Biochemist: The target is the RNA-binding protein KhpA from the Terrabacteria group: MEQLISYIVKSLVDNPEKVEITTENESEKVVIVRVVVDPSDLGKVIGKGGKIANSIRTIIKSASAKSGRRFIVKISE

The starting antibody Fv, numbered sequentially along each chain, is: VH: EVQLVESGGGLVQPGGSLRLSCAASGFTLKYYYIHWVRQAPGKGLEWVAATRAYYGDKTYADSVKGRFTISADTSKNTAYLQMNSLRAEDTAVYYCARLSLGPSLDNEYWGQGTLVTVSS VL: DIQMTQSPSSLSASVGDRVTITCRASQSIDDYLAWYQQKPGKAPKLLIYSDDILESGVPSRFSGSRSGTDFTLTISSLQPEDFATYYCQQDYSGYTFGQGTKVEIK

Backbone model:
């Protein structure tokens, strides 16, 4: 899951080398994936009207459906 | 430390105008959606407007469309709500907020609010 | 606009009670639903996002659930600090709050 999130975010930003990803098990069934991007790239990852961030949420929800775990992506600078 | 501070509230007559400010610190406002949410005395929360200076997109509640304008000045790290043609039902505490939107943001922040009273 | 219909408008309960608050969306909003707590004179505080995920630092006695367009906030054992007004909010299209539910001490 982390690799999928990393691939998507790095493809959207101008500074892929500055993308940092960490994970935290909130519970047995909930994983928080924290994505830190360069400040200049945050807007690109969120997108106009938040549409890109919402699409990322939808992709992750679909890709993790059979894992029995829920992945929550949090994106910050 | 992230802070949002509203100012510019006060007493105004119906049909009048007022501009609210939301000064942000601890983050670069340009990259985040800033929201205005209001609460009439003894009533519930009502979302009013949102903008993000990065793309300049703006959205408004139907109740304020055509009367209110949301904006931001990135050089001052400040968002604004220009309120025109004010009515008694616009009387409320106005909060500015950086809201969490699913996977897009880590933390949510609210200001303390500024009171707008529209009365004869 | 998507309307959020919240019920009840108020309730009285004792410490230790199980409390449920319901919010219904006028159309499908997937899990784009948040629950807020607000105490008098304070800004709202986020409790739950994505219909059932607890915000950091929120006690486990709070939980959220969904059935279609019906969303429920549950407080499993009411504490003195839980007397407040609770709001649901959708962020699927625009940003709409429910009317609020005031939880009062009996």
């Amino acid at each position: 899951m982390e690799q999928l999130i990393s691939y998507i975010v790095k493809s959207l930003v101008d500074n892929p080398e500055k993308v940092e990803i960490t994970t935290e098990n909130e519970s047995e069934k909930v994983v928080i994936v924290r994505v830190v991007v360069d400040p200049s790239d945050l807007g690109k990852v969120i997108g106009k009207g938040g549409k890109i961030a919402n699409s990322i949420r939808t992709i992750i929800k679909s890709a993790s459906a059979k894992s029995g775990r829920r992945f929550i992506v949090k994106i910050s600078e | 430390e992230v802070q949002l501070v509203e100012s510019g509230g006060g007493l105004v007559q119906p049909g009048g105008s007022l501009r609210l400010s939301c000064a942000a610190s601890g983050f670069t406002l340009k990259y985040y959606y800033i929201h205005w949410v209001r609460q009439a005395p003894g009533k519930g929360l009502e979302w009013v407007a949102a903008t993000r200076a990065y793309y300049g997109d703006k959205t408004y509640a139907d109740s304020v469309k055509g009367r209110f304008t949301i904006s931001a000045d990135t050089s001052k790290n400040t968002a604004y709500l220009q309120m025109n043609s004010l009515r008694a039902e616009d009387t409320a505490v106005y909060y500015c907020a950086r809201l969490s939107l699913g996977p897009s943001l880590d933390n949510e922040y609210w200001g303390q609010g500024t009171l707008v009273t529209v009365s004869s | 606009d998507i309307q959020m219909t919240q019920s009840p408008s108020s309730l009285s309960a004792s410490v230790g009670d199980r409390v449920t608050i319901t919010c219904r969306a006028s159309q499908s909003i997937d899990d784009y639903l948040a629950w807020y707590q607000q105490k008098p004179g304070k800004a709202p505080k986020l409790l739950i996002y994505s219909d059932d995920i607890l915000e950091s630092g929120v006690p486990s006695r709070f939980s959220g659930s969904r059935s279609g367009t019906d969303f429920t906030l549950t407080i499993s054992s009411l504490q003195p600090e839980d007397f407040a007004t609770y709001y649901c909010q959708q962020d699927y299209s625009g940003y709409t709050f429910g009317q609020g539910t005031k939880v009062e001490i009996k």

Structural biologist: All structures and binding effects here are computed predictions, with no experimental measurements behind them.

Biochemist: What happens with heavy-chain Tyr55→Ile and light-chain Asp31→Glu?

Structural biologist: Predicted binding is greatly reduced. Originally, Tyr55 in CDR-H2 lies against target Gly47 and Lys48, while Asp31 in CDR-L1 forms salt bridges with target Arg57, Lys61 and Arg70. The variant cannot be placed reliably, so its contacts are uncertain. The starting design remains the reference.

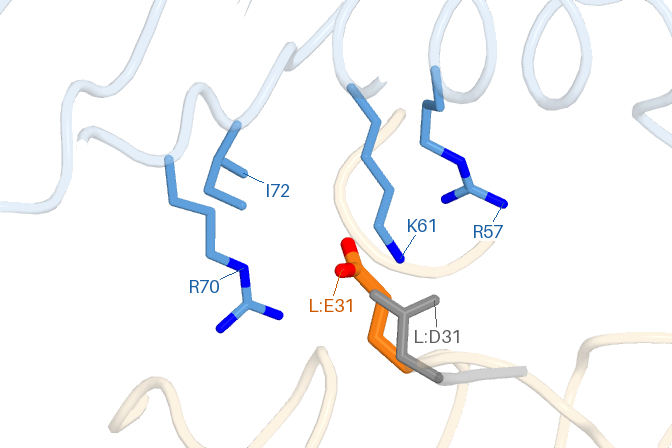
Light-chain Asp31→Glu near target Arg57, Lys61, Arg70 and Ile72, with the old side chain gray, the new one orange and target residues blue. These views use one predicted model apiece and draw its polar contacts as dashes; the text follows the consensus of the predictions, so the two can differ.

Biochemist: And light-chain Asp31→Glu alone?

Structural biologist: It is predicted to diminish binding. Glutamate keeps the salt bridge to target Arg70 but loses Arg57 and Lys61. The charge is the same, so the extra methylene probably puts the carboxylate out of register with this basic cluster. Aspartate stays.

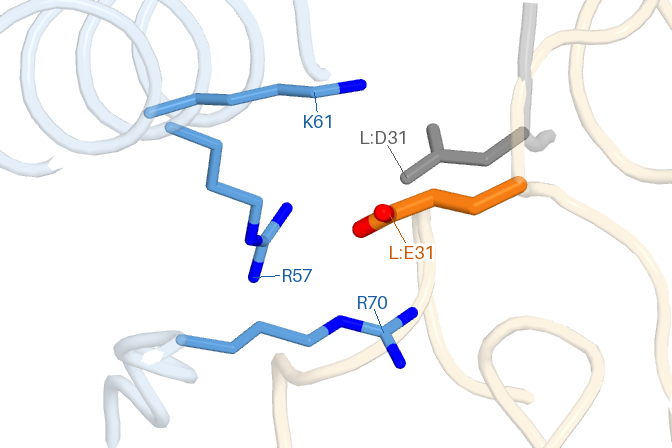
Light-chain Asp31→Glu with target Arg57, Lys61 and Arg70.

Biochemist: What about heavy-chain Arg52→Gln, Gly102→Tyr and Ser104→Phe?

Structural biologist: The modelled interaction gets much stronger, and this becomes the reference. In CDR-H3, Gly102 and Ser104 only grazed the target. Now Tyr102 rests on target Asn54, with a backbone hydrogen bond to Arg57. Phe104 nestles among target Ala53, Ile56, Val73 and Ile75, and pairs its backbone with Ile75. Gln52 gives up arginine's packing on target Ile46 and hydrogen bond to Gly47. Filling the hydrophobic patch between helix and strand plausibly outweighs that loss, though no change is isolated.

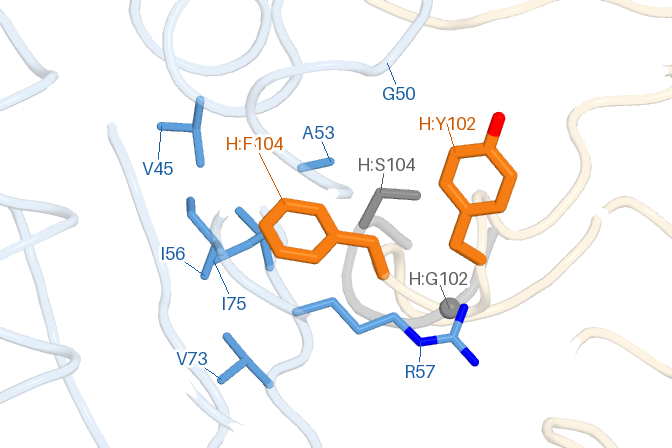
Heavy-chain Ser104→Phe and Gly102→Tyr with target Ala53, Ile56, Arg57, Val73 and Ile75.

Biochemist: Next come heavy-chain Tyr54→Asp and Tyr102→Phe, with light-chain Tyr49→Thr and Asp52→Ile.

Structural biologist: These are predicted to destabilize the complex, so the reference stands. Asp54 loses the ring's contact with target Gly43, and framework Thr49 loses the hydrogen bond and most of the packing with target Lys74. Ile52 trades a salt bridge to target Arg70 for nonpolar contact with Val30 and Arg70. Phe102 still covers target Asn54, so the losses elsewhere seem likelier causes.

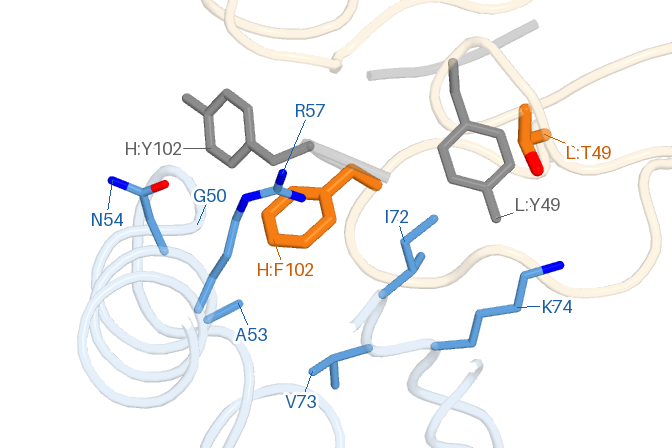
Heavy-chain Tyr102→Phe and light-chain Tyr49→Thr with target Ala53, Asn54, Arg57 and Lys74.

Biochemist: How do heavy-chain Leu101→Arg, Leu105→Ser and Asp106→Thr fare?

Structural biologist: Predicted binding is reduced, and they are dropped. Arg101, like the leucine, hardly engages the target. Ser105 makes a backbone hydrogen bond with target Ile75, but Phe104 loses its own, and Leu105's contact with target Ile46 disappears. Neutral Thr106 cannot replace the salt bridge to target Arg34.

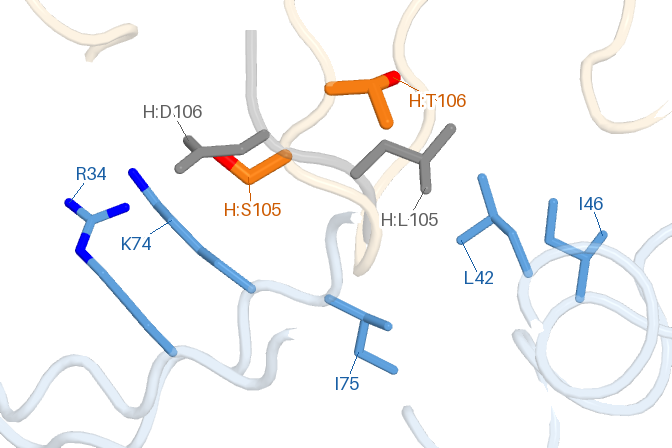
Heavy-chain Leu105→Ser and Asp106→Thr with target Arg34, Ile46 and Ile75.

Biochemist: Take heavy-chain Tyr32→Phe and Tyr55→Phe, plus light-chain Tyr32→Leu.

Structural biologist: The combination is predicted to be harmful and is set aside. Heavy-chain Phe32 keeps touching target Leu42 but loses Glu77, hydrogen bond included. Light-chain Leu32 keeps target Arg57 but loses the hydrogen bond to Asn54. Phe55 preserves its contacts, which points toward the missing hydroxyls at both positions 32.

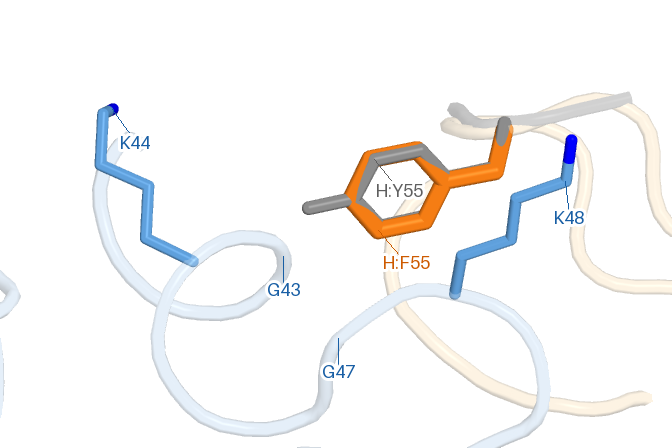
Heavy-chain Tyr55→Phe with target Gly43, Gly47 and Lys48.

Biochemist: What do heavy-chain Tyr31→Glu and light-chain Leu33→Phe do?

Structural biologist: They are predicted to boost binding, and both enter the reference. In CDR-H1, Glu31 gives up target Pro39, retains Ser40 and Leu42, and adds a hydrogen bond to the Gly43 backbone. Light-chain position 33 stays off the target, but neighboring Tyr32 gains packing with target Asn54, perhaps through a loop adjustment. Either change could be responsible.

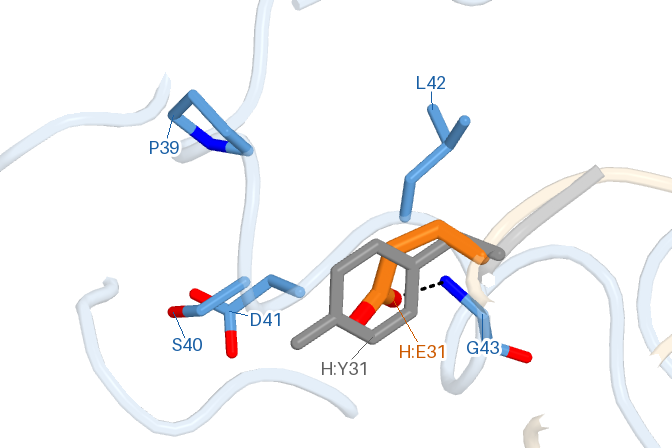
Heavy-chain Tyr31→Glu with target Pro39, Ser40, Leu42 and Gly43.

Biochemist: Now heavy-chain Tyr102→Arg, with light-chain Asp31→Thr, Ile53→Thr and Leu54→Ile?

Structural biologist: The modelled interaction gets much weaker, and none is kept. Arg102 hydrogen-bonds to target Asn54 but brings positive charge close to Arg57. Thr31 replaces salt bridges to target Arg57 and Lys61 with a hydrogen bond to Arg57. Thr53 loses target Val30 and Arg70, while position 54 remains peripheral. Adding positive charge and removing negative charge probably both suit this basic surface poorly.

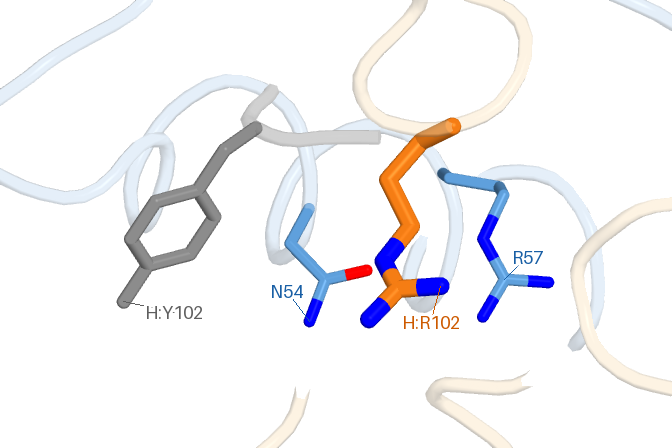
Heavy-chain Tyr102→Arg with target Asn54 and Arg57, the old binder superimposed on the new pose.

Biochemist: And heavy-chain Tyr55→Ile with light-chain Tyr49→Trp and Ile53→Pro?

Structural biologist: This variant is predicted to destabilize the complex severely, so the reference holds. Ile55 touches target Gly43 instead of Gly47 and Lys48, and Trp49 leaves target Lys74 for Arg70. Pro53 loses isoleucine's packing with target Val30, Arg70 and Ile72, and may distort CDR-L2. Hydrogen bonds from both Tyr32 residues also vanish, suggesting a wider disturbance.

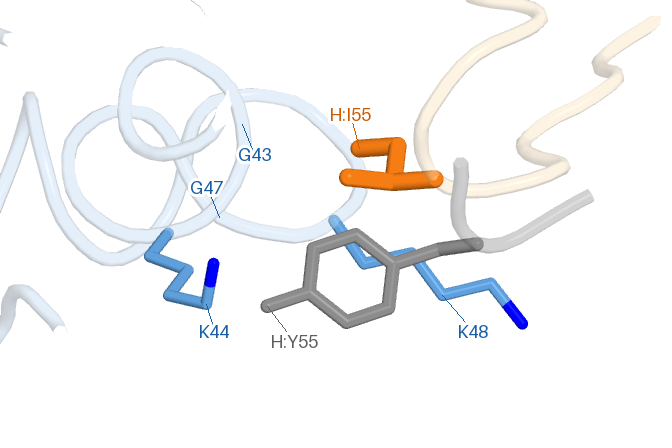
Heavy-chain Tyr55→Ile with target Gly43, Gly47 and Lys48.

Biochemist: What does heavy-chain Tyr102→Phe do by itself?

Structural biologist: Predicted binding is essentially unchanged. Phenylalanine still lies against target Asn54, and also contacts Arg57, with a backbone hydrogen bond to it. The hydroxyl appears dispensable here, but the reference keeps tyrosine.

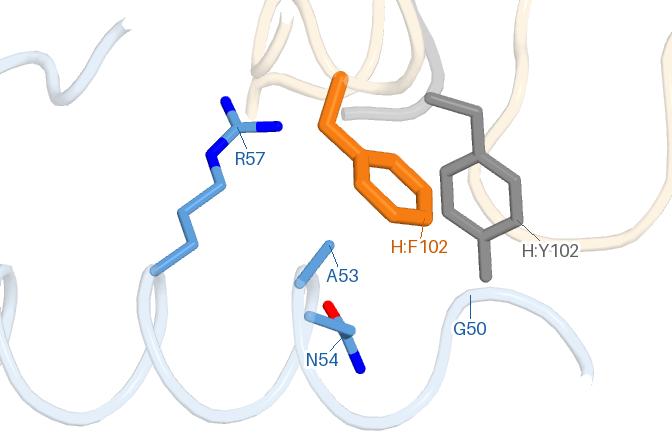
Heavy-chain Tyr102→Phe with target Asn54 and Arg57, the old binder overlaid on the new pose.

Biochemist: And heavy-chain Pro103→Gly?

Structural biologist: It is predicted to stabilize the complex, and joins the reference. Proline has no consistent target contact by this stage, whereas glycine's backbone hydrogen-bonds to target Lys74. Heavy-chain Asp106 gains backbone pairing with target Ile75, and light-chain Tyr49 recovers a hydrogen bond to Lys74, although heavy-chain Tyr54 loses target Lys44. Glycine's flexibility probably lets CDR-H3 settle along the strand.

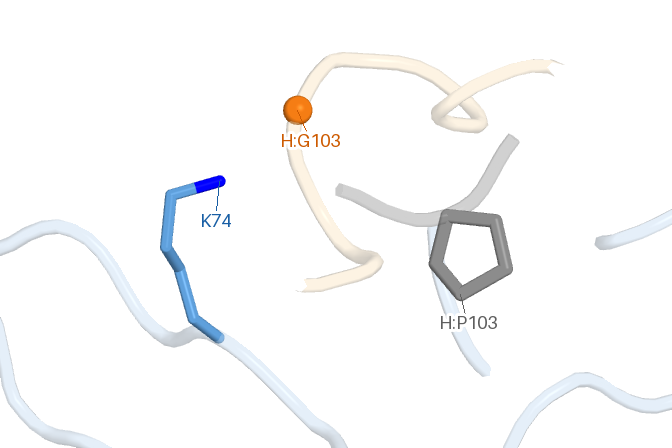
Heavy-chain Pro103→Gly with target Lys74, the old binder overlaid on the new pose.

Biochemist: What follows from heavy-chain Leu105→Asp and light-chain Ile53→Gln?

Structural biologist: Predicted binding is sharply reduced, and both are discarded. Asp105 loses leucine's backbone hydrogen bond to target Lys74, and Gln53 moves from target Val30 and Arg70 to Ile72. Heavy-chain Phe104 also loses target Val45, and Asp106 its pairing with Ile75. A charge beside the hydrophobic patch may unsettle CDR-H3, though Gln53 could contribute too.

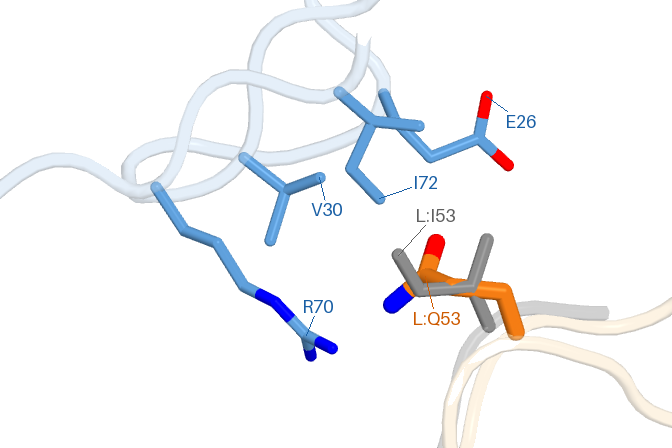
Light-chain Ile53→Gln with target Val30, Arg70 and Ile72.

Biochemist: Consider heavy-chain Glu31→Tyr and Leu105→Ile, with light-chain Asp51→Ala and Asp52→Leu.

Structural biologist: Predicted binding is improved, making this the reference. The restored Tyr31 regains target Pro39 and gives up the hydrogen bond to the Gly43 backbone, which heavy-chain Tyr55 now makes. Ile105 exchanges a backbone bond to target Lys74 for contact with Ile46, and Phe104 gains target Val73. Neither Ala51 nor Leu52 engages the target, so Asp52's salt bridge to Arg70 is lost. Better nonpolar packing may compensate, but the credit cannot be divided.

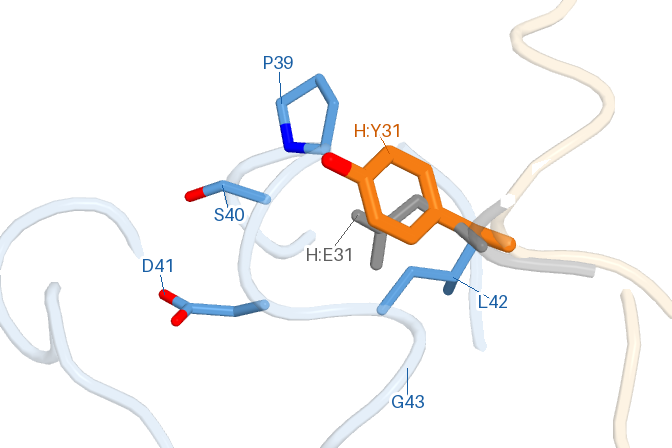
Heavy-chain Glu31→Tyr with target Pro39, Ser40, Leu42 and Gly43.

Biochemist: How about heavy-chain Tyr55→Gln and light-chain Asp30→Trp?

Structural biologist: Together they are predicted to diminish binding, and are left out. Gln55 keeps target Lys48 but loses Gly47 and Gly43, including the hydrogen bond. Trp30 forfeits the salt bridge to target Lys61 and finds nothing in return. Either loss could matter.

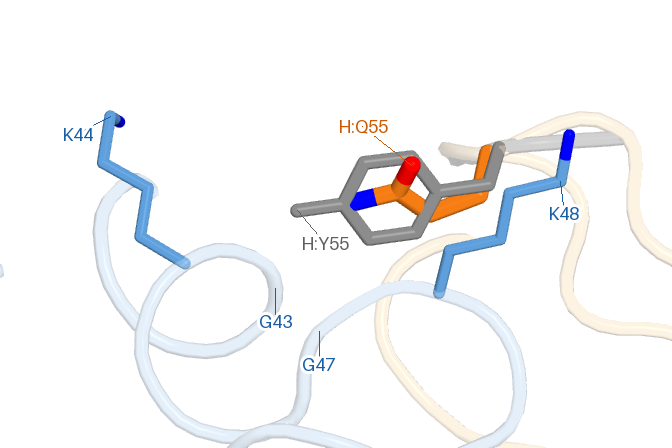
Heavy-chain Tyr55→Gln with target Gly43, Gly47 and Lys48.

Biochemist: And light-chain Tyr32→Val?

Structural biologist: The modelled interaction gets weaker, so tyrosine stays. It both packs against and hydrogen-bonds to Asn54 and Arg57 on the target helix, while valine only brushes Arg57. Light-chain Ser50 loses its hydrogen bond to Arg57 too, and a new salt bridge from Asp30 to that arginine apparently cannot compensate.

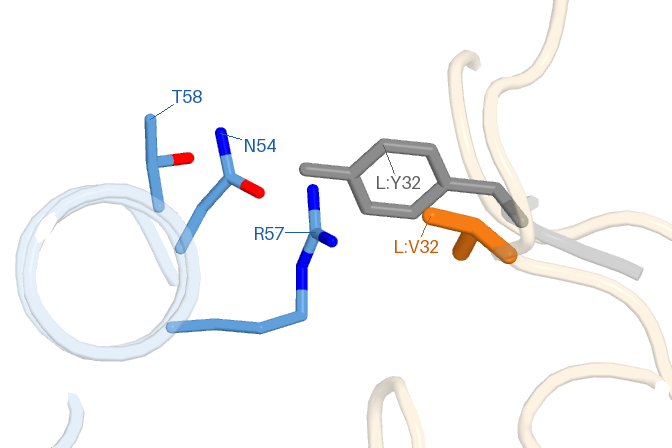
Light-chain Tyr32→Val with target Asn54, Arg57 and Thr58.

Biochemist: What about heavy-chain Tyr55→Trp?

Structural biologist: It is predicted to be harmless, with no clear gain, so the reference keeps tyrosine. Tryptophan packs less against target Gly43 but still hydrogen-bonds to its backbone and covers Gly47 and Lys48. Either flat ring with a hydrogen-bond donor seems to suit this glycine-rich surface.

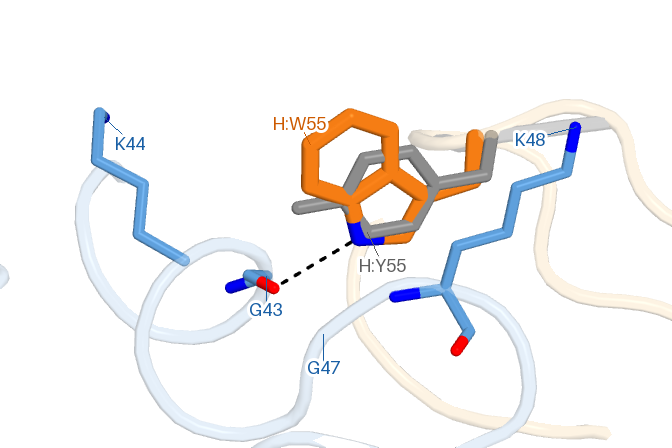
Heavy-chain Tyr55→Trp with target Gly43, Gly47 and Lys48.

Biochemist: And heavy-chain Asp106→Gly with light-chain Tyr32→Phe and Ile53→Thr?

Structural biologist: These are predicted to be very harmful, and are not adopted. Gly106 retains backbone pairing with target Ile75 but loses the Arg34 salt bridge and Lys74 contact. Phe32 still touches target Arg57 but loses tyrosine's hydrogen bonds. Thr53 exchanges target Val30 for a hydrogen bond to Arg70. Heavy-chain Gly103 and light-chain Tyr49 also lose their bonds to Lys74, so the damage is probably cumulative.

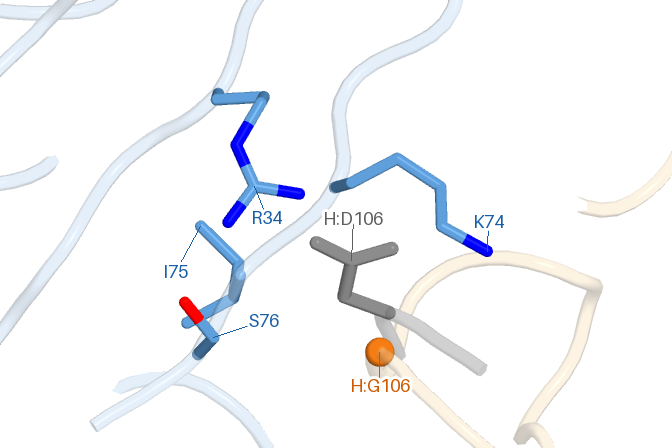
Heavy-chain Asp106→Gly with target Arg34, Lys74 and Ile75.

Biochemist: Which design is best overall?

Structural biologist: The current reference, with a confidently modelled interface and predicted binding greatly improved over the start. It carries heavy-chain Arg52→Gln, Gly102→Tyr, Pro103→Gly, Ser104→Phe and Leu105→Ile, plus light-chain Leu33→Phe, Asp51→Ala and Asp52→Leu.

Its sequence is: VH: EVQLVESGGGLVQPGGSLRLSCAASGFTLKYYYIHWVRQAPGKGLEWVAATQAYYGDKTYADSVKGRFTISADTSKNTAYLQMNSLRAEDTAVYYCARLSLYGFIDNEYWGQGTLVTVSS VL: DIQMTQSPSSLSASVGDRVTITCRASQSIDDYFAWYQQKPGKAPKLLIYSALILESGVPSRFSGSRSGTDFTLTISSLQPEDFATYYCQQDYSGYTFGQGTKVEIK

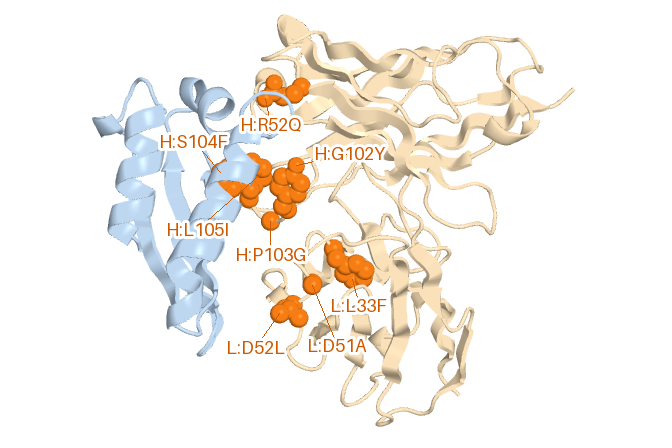
The final complex, with the target pale blue, the binder pale orange and side chains that differ from the start as orange spheres.

Biochemist: So what does this target want from a binder?

Structural biologist: The predictions favor a CDR-H3 that fills the hydrophobic patch and follows the target strand. On the heavy chain, that means Tyr or Phe at 102, flexible Gly103, Phe104 among target Val45, Ala53, Ile56, Val73 and Ile75, a nonpolar residue at 105 beside Ile46, and Asp106 facing Arg34. Around it, they favor heavy-chain Tyr32 at target Glu77 and Tyr or Trp at 55 over the glycine-rich stretch.

On the light chain, they favor Asp30 and Asp31 against the target's basic cluster, Tyr32 at Asn54 and Arg57, Tyr49 at Lys74, and Ile53 at Val30. The clearest changes to avoid are lengthening light-chain Asp31 and shrinking light-chain Tyr32. On evidence from combined changes only, the predictions also disfavor positive charge near target Arg57, polar residues at heavy-chain 105 or light-chain 53, and removing heavy-chain Asp106 or the hydroxyl of either Tyr32.